The target is the PUA domain of tRNA pseudouridine synthase B from Thermotoga maritima.

Target sequence: LPRVVVHQESTKMILNGSQIHLEMLKEWDGFKKGEVVRVFNEEGRLLALAEAERNSSFLETLRKHERNERVLTLRKVF

Starting minibinder sequence: NELKKLIKKASILLKDLKKAVKKKDSKRIAELIEKLLKVSAQIVKVIKEQKVDPELEKEAKKLISEIFQAIGDVDDN

A model of the two together, with the target as the first chain:
């Protein structure tokens, strides 16, 4: 499963069930819309499994244009 | 005014993009996406730099969301 790293300060929000918006992402492997990804914080803790709402290739365009959209939808929080 | 003109331009380009997608006109699609990204950036700049009518700002933000949804749908397929 592809790996996604979120900013450390997003840990609590995700563990409490908040959906994952683009500004929360620090880095990501390649993925396609509909793929399940592993969500980690910067400390390496696995926080969740989430489904991609977008191809990872589109995320940089969204970021460049300041589109803070929900990009991952939580499927399982640990 | 400037924001209203940009919204009208973006609305026309978005309608044209949807038509080009139905026709599978790949060259036209690429041209329209580029134009839509530019006009979207212009709209955002105006909203950030000027005091605009709140209702017009709301309309502009909705249109930008629709633009990025349409562009993302092209990228997904």
């Amino acid at each position: 499963l592809p790996r996604v790293v979120v900013h450390q300060e997003s840990t609590k929000m995700i563990l409490n069930g908040s959906q994952i918006h683009l500004e929360m992402l620090k880095e990501w492997d390649g993925f396609k819309k509909g793929e399940v990804v592993r969500v980690f914080n910067e400390e390496g803790r696995l926080l969740a499994l989430a489904e991609a709402e977008r191809n990872s290739s589109f995320l940089e365009t969204l970021r460049k244009h300041e589109r803070n959209e929900r990009v991952l939808t939580l499927r399982k929080v640990f | 005014n400037e924001l209203k003109k940009l919204i009208k331009k973006a609305s026309i380009l978005l309608k044209d993009l949807k038509k080009a997608v139905k026709k599978k006109d790949s060259k036209r699609i690429a041209e329209l996406i580029e134009k839509l990204l530019k006009v979207s950036a212009q709209i955002v700049k105006v909203i950030k730099e000027q005091k605009v009518d709140p209702e017009l700002e709301k309309e502009a933000k909705k249109l930008i969301s629709e633009i990025f949804q349409a562009i993302g749908d092209v990228d997904d397929n």

All structures and binding effects described here are computed predictions, not experimental measurements.

Q: In trial 1, do the binder mutations F68Q and D75N, both in helix 3, reduce affinity for the target? The starting design, which is the first parent, has no reliable pose, so its contacts are unknown.

A: Yes, they reduce predicted affinity, and the parent stays. The variant cannot be placed reliably either, so no contact explains the loss.

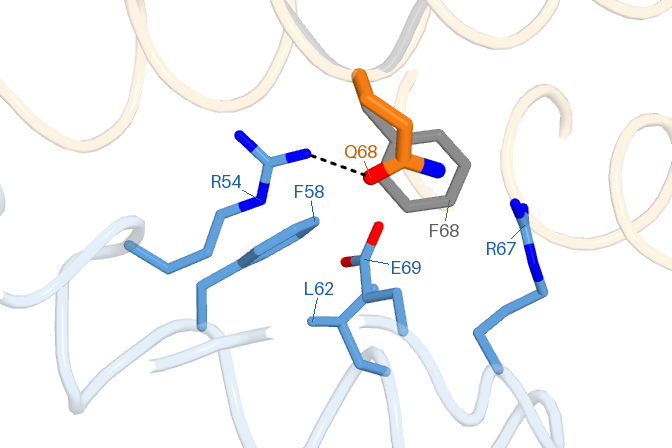
F68Q near target R54, F58, L62 and R67, with the old binder laid onto the new pose, the old side chain gray, the new one orange and target residues blue. In every panel, a dashed line is a polar contact in that particular model; only those that persist from model to model count as bonds in the text.

Q: Trial 2 makes Q50D in a loop and D75E in helix 3. Does this help or hurt?

A: Neither, by prediction, and the parent is kept. Adding one acid and lengthening another leaves the pose unresolved.

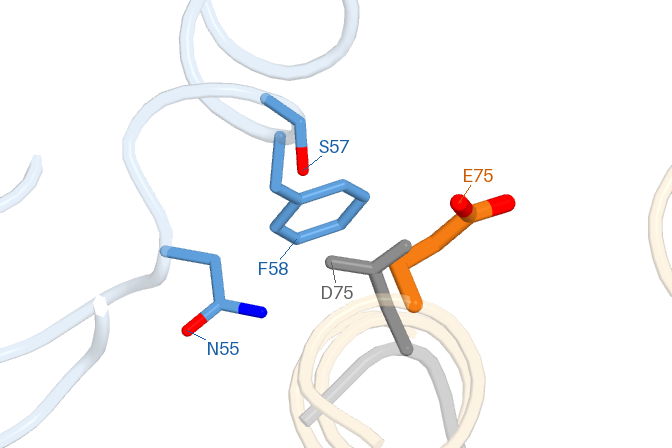
D75E beside target N55, S57 and F58.

Q: Trial 3 combines K48L in helix 2 with F68S and D76E in helix 3. Should this variant bind worse than the parent?

A: Yes, it is predicted to bind worse and is dropped. Its pose is uncertain, but like trial 1 it trades the ring of binder F68 for a polar group.

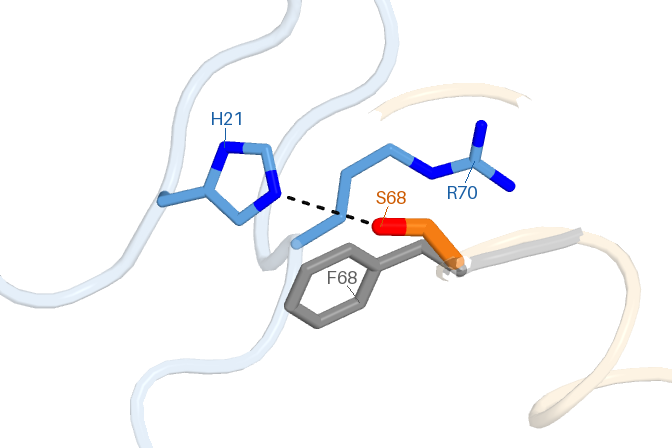
F68S near target H21 and R70, with the old binder laid onto the new pose.

Q: How do F68Q and D73Y, the helix 3 mutations of trial 4, affect the bound state?

A: The modelled bound state is destabilised, and the parent stands. There is no dependable pose to inspect, but an aromatic ring at binder position 73 apparently cannot replace the one at 68.

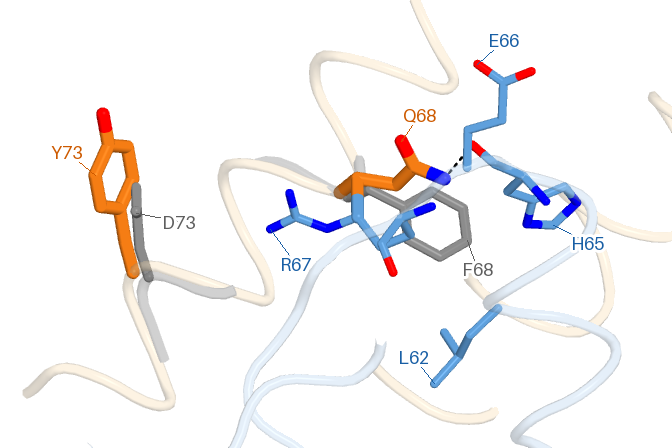
F68Q and D73Y near target L62, H65, E66 and R67, with the old binder laid onto the new pose.

Q: Trial 5 puts Q69W and D75I into helix 3. Do they reduce affinity?

A: Yes, predicted affinity falls, and neither is kept. Both replace polar side chains with hydrophobic ones, but without a settled pose the cause is unclear.

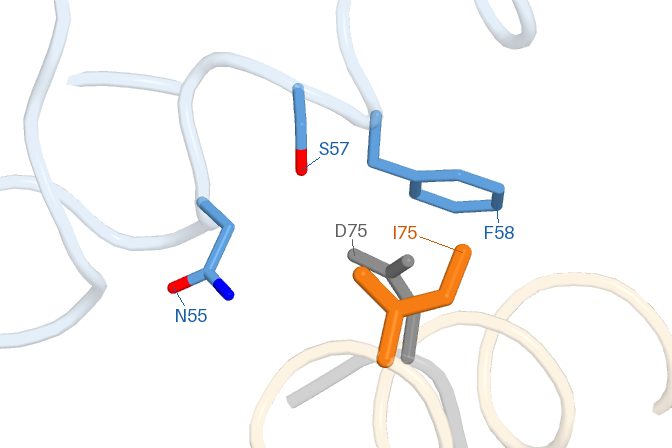
D75I beside target N55, S57 and F58.

Q: Does trial 6, with F68W, Q69D and I71V in helix 3, help or hurt?

A: Neither, as computed, so the parent remains. The pose is still uncertain, though the result hints that binder position 68 tolerates another aromatic residue better than a polar one.

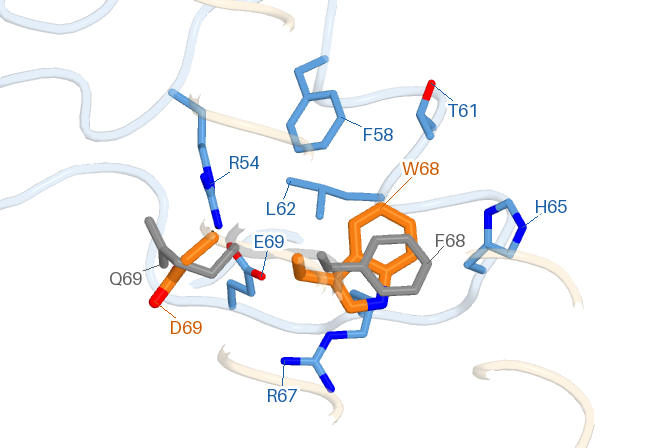
F68W and Q69D near target R54, F58, L62, H65 and R67.

Q: Should the trial 7 variant, with L37F in helix 2 and I71V in helix 3, bind worse than the parent?

A: No, it is expected to bind about the same and is not adopted. Both positions stay hydrophobic, and no clear pose emerges.

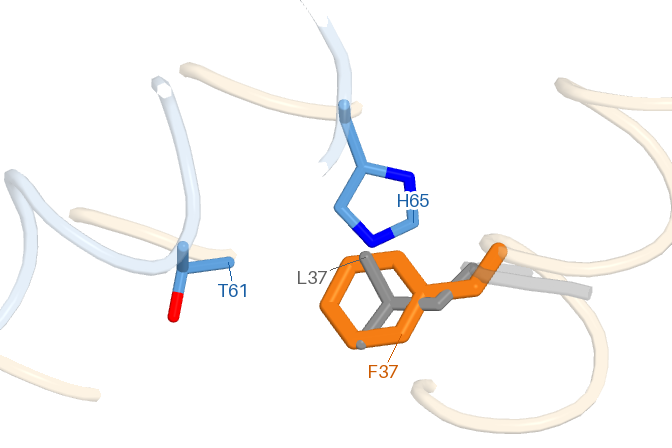
L37F beside target T61 and H65.

Q: Trial 8 introduces charges through V44R in helix 2 and S65D in helix 3, where the old contacts are unknown. What happens to the bound state?

A: It is predicted to be slightly stabilised, and this variant becomes the parent. A credible pose appears, in which binder D65 forms a salt bridge with target R67 and binder R44 grazes target H65. The charge pair may help position the binder, though neither mutation is tested alone.

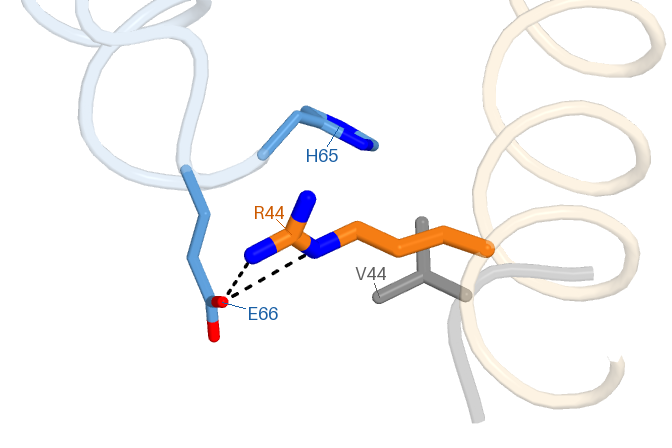
V44R beside target H65 and E66.

Q: Trial 9 makes V39I in helix 2, at a residue with no lasting target contact. Does it reduce affinity?

A: No, predicted affinity is about unchanged, and the parent stays. The isoleucine also makes no lasting contact. Elsewhere, binder D75 swaps a hydrogen bond to target S57 for packing against target F58, and some packing on target L62 and R67 is lost, with no evident net effect.

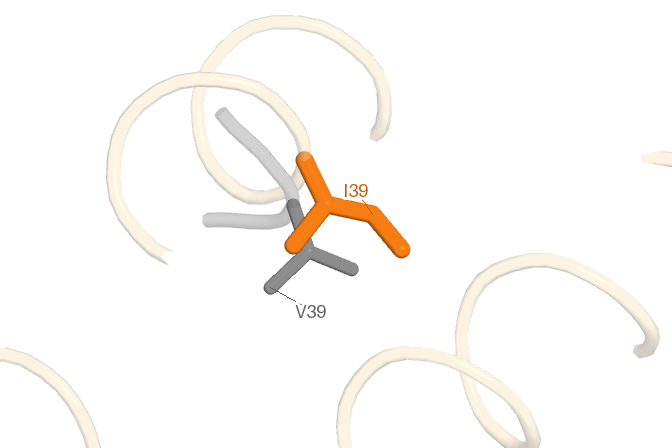
V39I, with no target residue close enough to draw.

Q: Trial 10 makes F68Q and D75L. Binder F68 rests against target F58, L62, H65 and R67 and has a backbone hydrogen bond to target R54, while binder D75 hydrogen-bonds to target N55 and S57. Do the mutations help or hurt?

A: They hurt predicted binding and are discarded. The binder can no longer be placed reliably. Glutamine probably cannot reproduce the ring's broad packing, and leucine's side chain cannot hydrogen-bond, so either could be responsible.

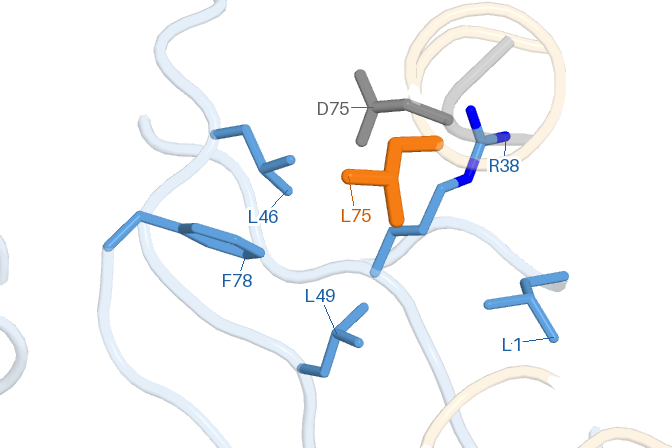
D75L near target L1, R38, L46, L49 and F78, with the old binder laid onto the new pose.

Q: Trial 11 makes D75N alone, replacing the aspartate that bonds to target N55 and S57. Should this variant bind worse than the parent?

A: No, it is predicted to bind better and becomes the parent. Binder N75 keeps the backbone hydrogen bond to target N55 and the bond to S57, and now packs against target F58. Binder D76 gains packing and a salt bridge with target R54, plus a hydrogen bond to the target N55 backbone. A neutral amide probably sits beside an aromatic ring more comfortably than an acid does, while still hydrogen-bonding. This points to F68Q as the liability in trial 1, although the parent differs.

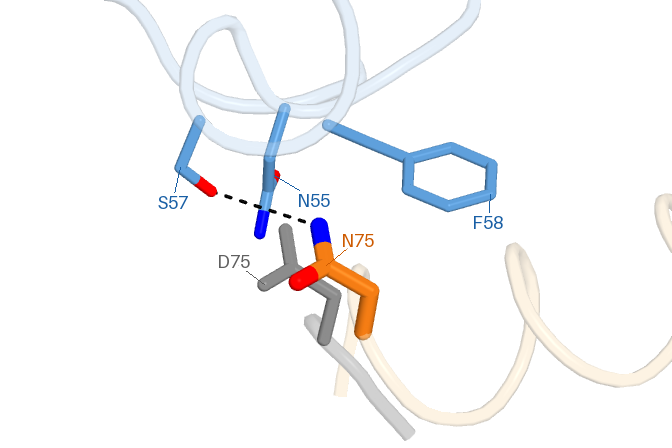
D75N beside target N55, S57 and F58.

Q: Trial 12 combines K23A in helix 1 with L56D and I71A in helix 3. Of the old residues, only I71 steadily touches the target, at F58. How is the bound state affected?

A: The modelled bound state is stabilised, and all three mutations carry forward. Binder A71 still meets target F58, while target R54 gains a backbone hydrogen bond with binder G72 and a salt bridge with binder D73. Binder L37 loses its packing on target H65. The smaller alanine may let helix 3 settle closer, but its effect is not isolated, and the milder trim to valine in trials 6 and 7 comes with no gain.

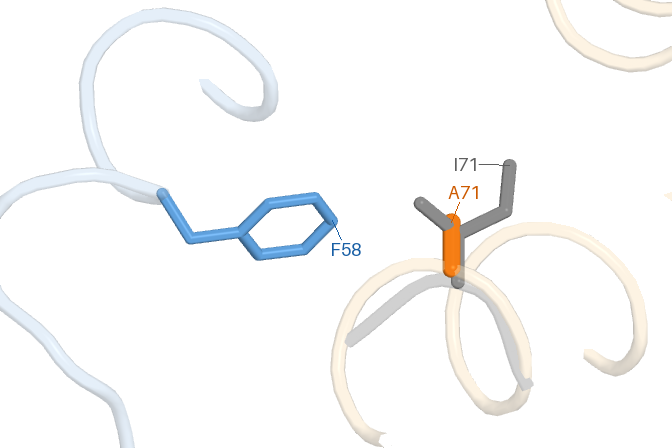
I71A beside target F58.

Q: Trial 13 makes E57K, I64V and A71I in helix 3. Binder E57 has no lasting contact, I64 brushes target R67, and A71 lies against target F58. Do these mutations reduce affinity?

A: Yes, they reduce predicted affinity, and the parent is retained. Binder V64 and I71 keep those partners, and L37 regains target H65. However, the links from binder G72 and D73 to target R54 vanish, as does the bond from binder N75 to target S57. This near reversal of trial 12 supports the idea that bulk at position 71 holds the helix away.

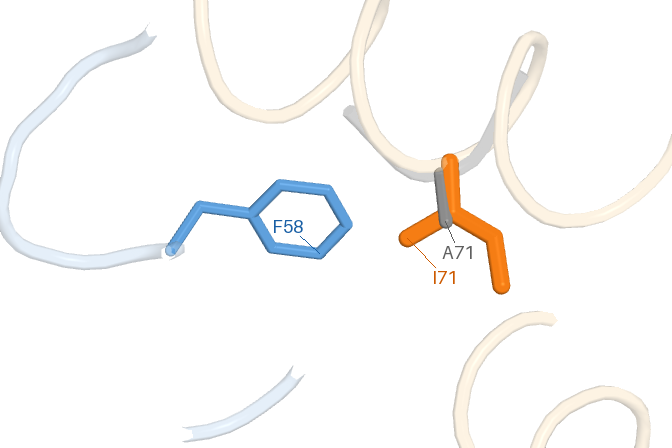
A71I beside target F58.

Q: Trial 14 makes L14F in helix 1 and D56L in helix 3, where neither old residue steadily contacts the target. Does this help or hurt?

A: It helps slightly, by prediction, giving a new parent with leucine restored at 56. Neither new residue engages the target, but binder Q69 gains a backbone hydrogen bond to target R54. Any benefit is probably indirect, perhaps through the packing of the binder's own helices.

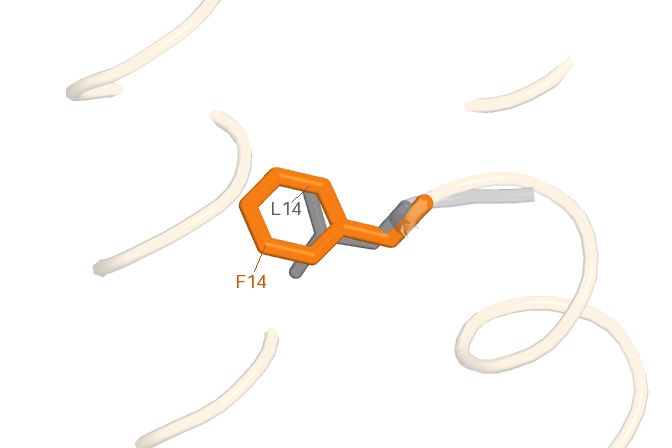
L14F, with no target residue close enough to draw.

Q: Trial 15 makes L37K and R44F in helix 2. Binder L37 lightly touches target T61 and H65, and binder R44 now forms a salt bridge with target E66. Should the variant bind worse than the parent?

A: Yes, it is predicted to bind far worse and is rejected. No trustworthy pose remains. Phenylalanine cannot make the salt bridge, and lysine may put a charge where a hydrophobic residue is needed.

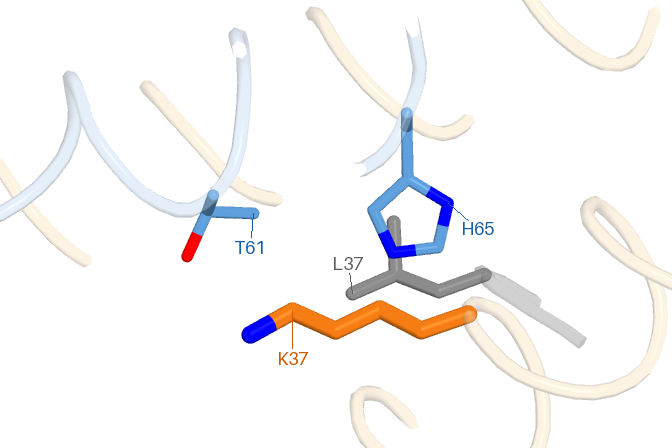
L37K beside target T61 and H65.

Q: Trial 16 makes K4E in helix 1 and E59Q in helix 3, both at residues without lasting target contacts. What is the impact on the bound state?

A: The computed bound state is essentially unaltered, and the parent stays. The new residues make no steady contact either, which probably explains why their charge matters little.

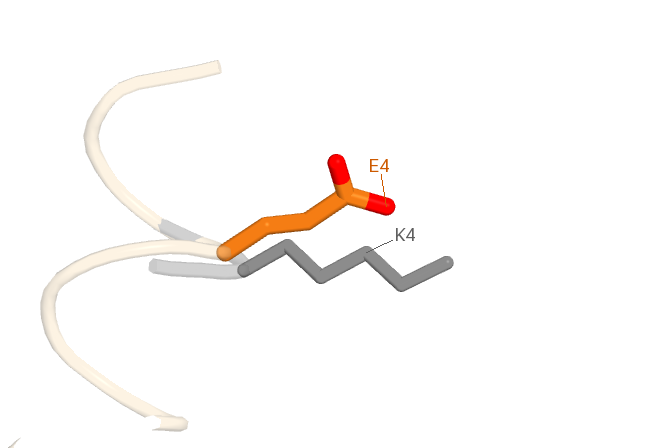
K4E, with no target residue close enough to draw.

Q: Trial 17 makes K38N and R44F in helix 2 and I64V in helix 3. Binder K38 has no lasting contact, R44 pairs with target E66, and I64 grazes target R67. Is affinity reduced?

A: Yes, predicted affinity drops, and the parent is kept. Binder N38 has no steady partner, V64 still grazes target R67, and F44 only brushes target E66. The lost salt bridge plausibly outweighs new contacts elsewhere with target K33, R54 and N55, though I64V, also present in trial 13, may contribute. The steeper fall in trial 15 suggests that L37K does harm of its own.

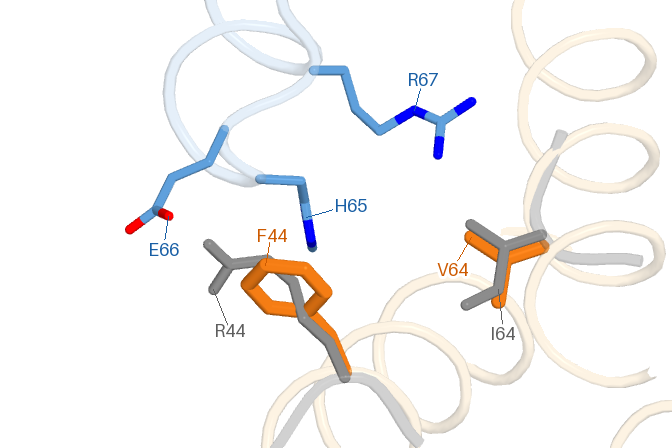
R44F and I64V near target H65, E66 and R67.

The best design comes from trial 14 and carries L14F, K23A, V44R, S65D, I71A and D75N. It is predicted to bind far better than the start, with moderate confidence in its modelled interface.

Final sequence: NELKKLIKKASILFKDLKKAVKAKDSKRIAELIEKLLKVSAQIRKVIKEQKVDPELEKEAKKLIDEIFQAAGDVNDN

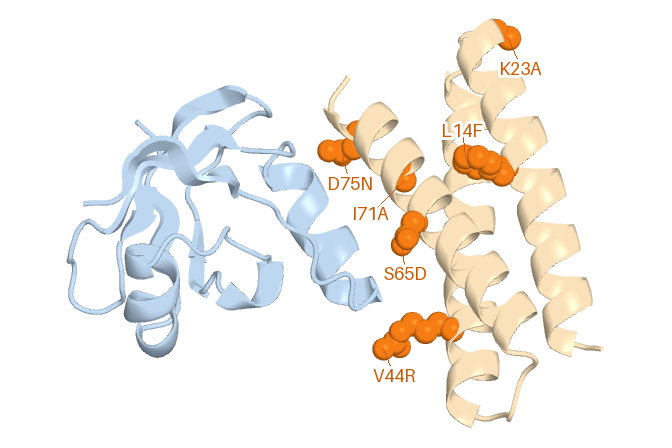
The final complex, with the target pale blue, the binder pale orange and side chains that differ from the start as orange spheres.

Against this target, the predictions favor an interface carried mainly by binder helix 3. They favor an aromatic residue at 68 against target H65 and R67, a small one at 71 against target F58, and a neutral amide at 75 that meets target F58 and hydrogen-bonds to S57. Of these preferences, only the last rests on a mutation tested alone.

Around that centre they favor complementary charges: binder R44 for target E66, binder D65 for target R67, and binder D73 and D76 for target R54, which also makes backbone hydrogen bonds with binder Q69 and G72. Judging from combined mutations, the things to avoid in the binder are glutamine or serine at 68, isoleucine at 71, hydrophobic residues at 75, lysine at 37 and phenylalanine in place of R44.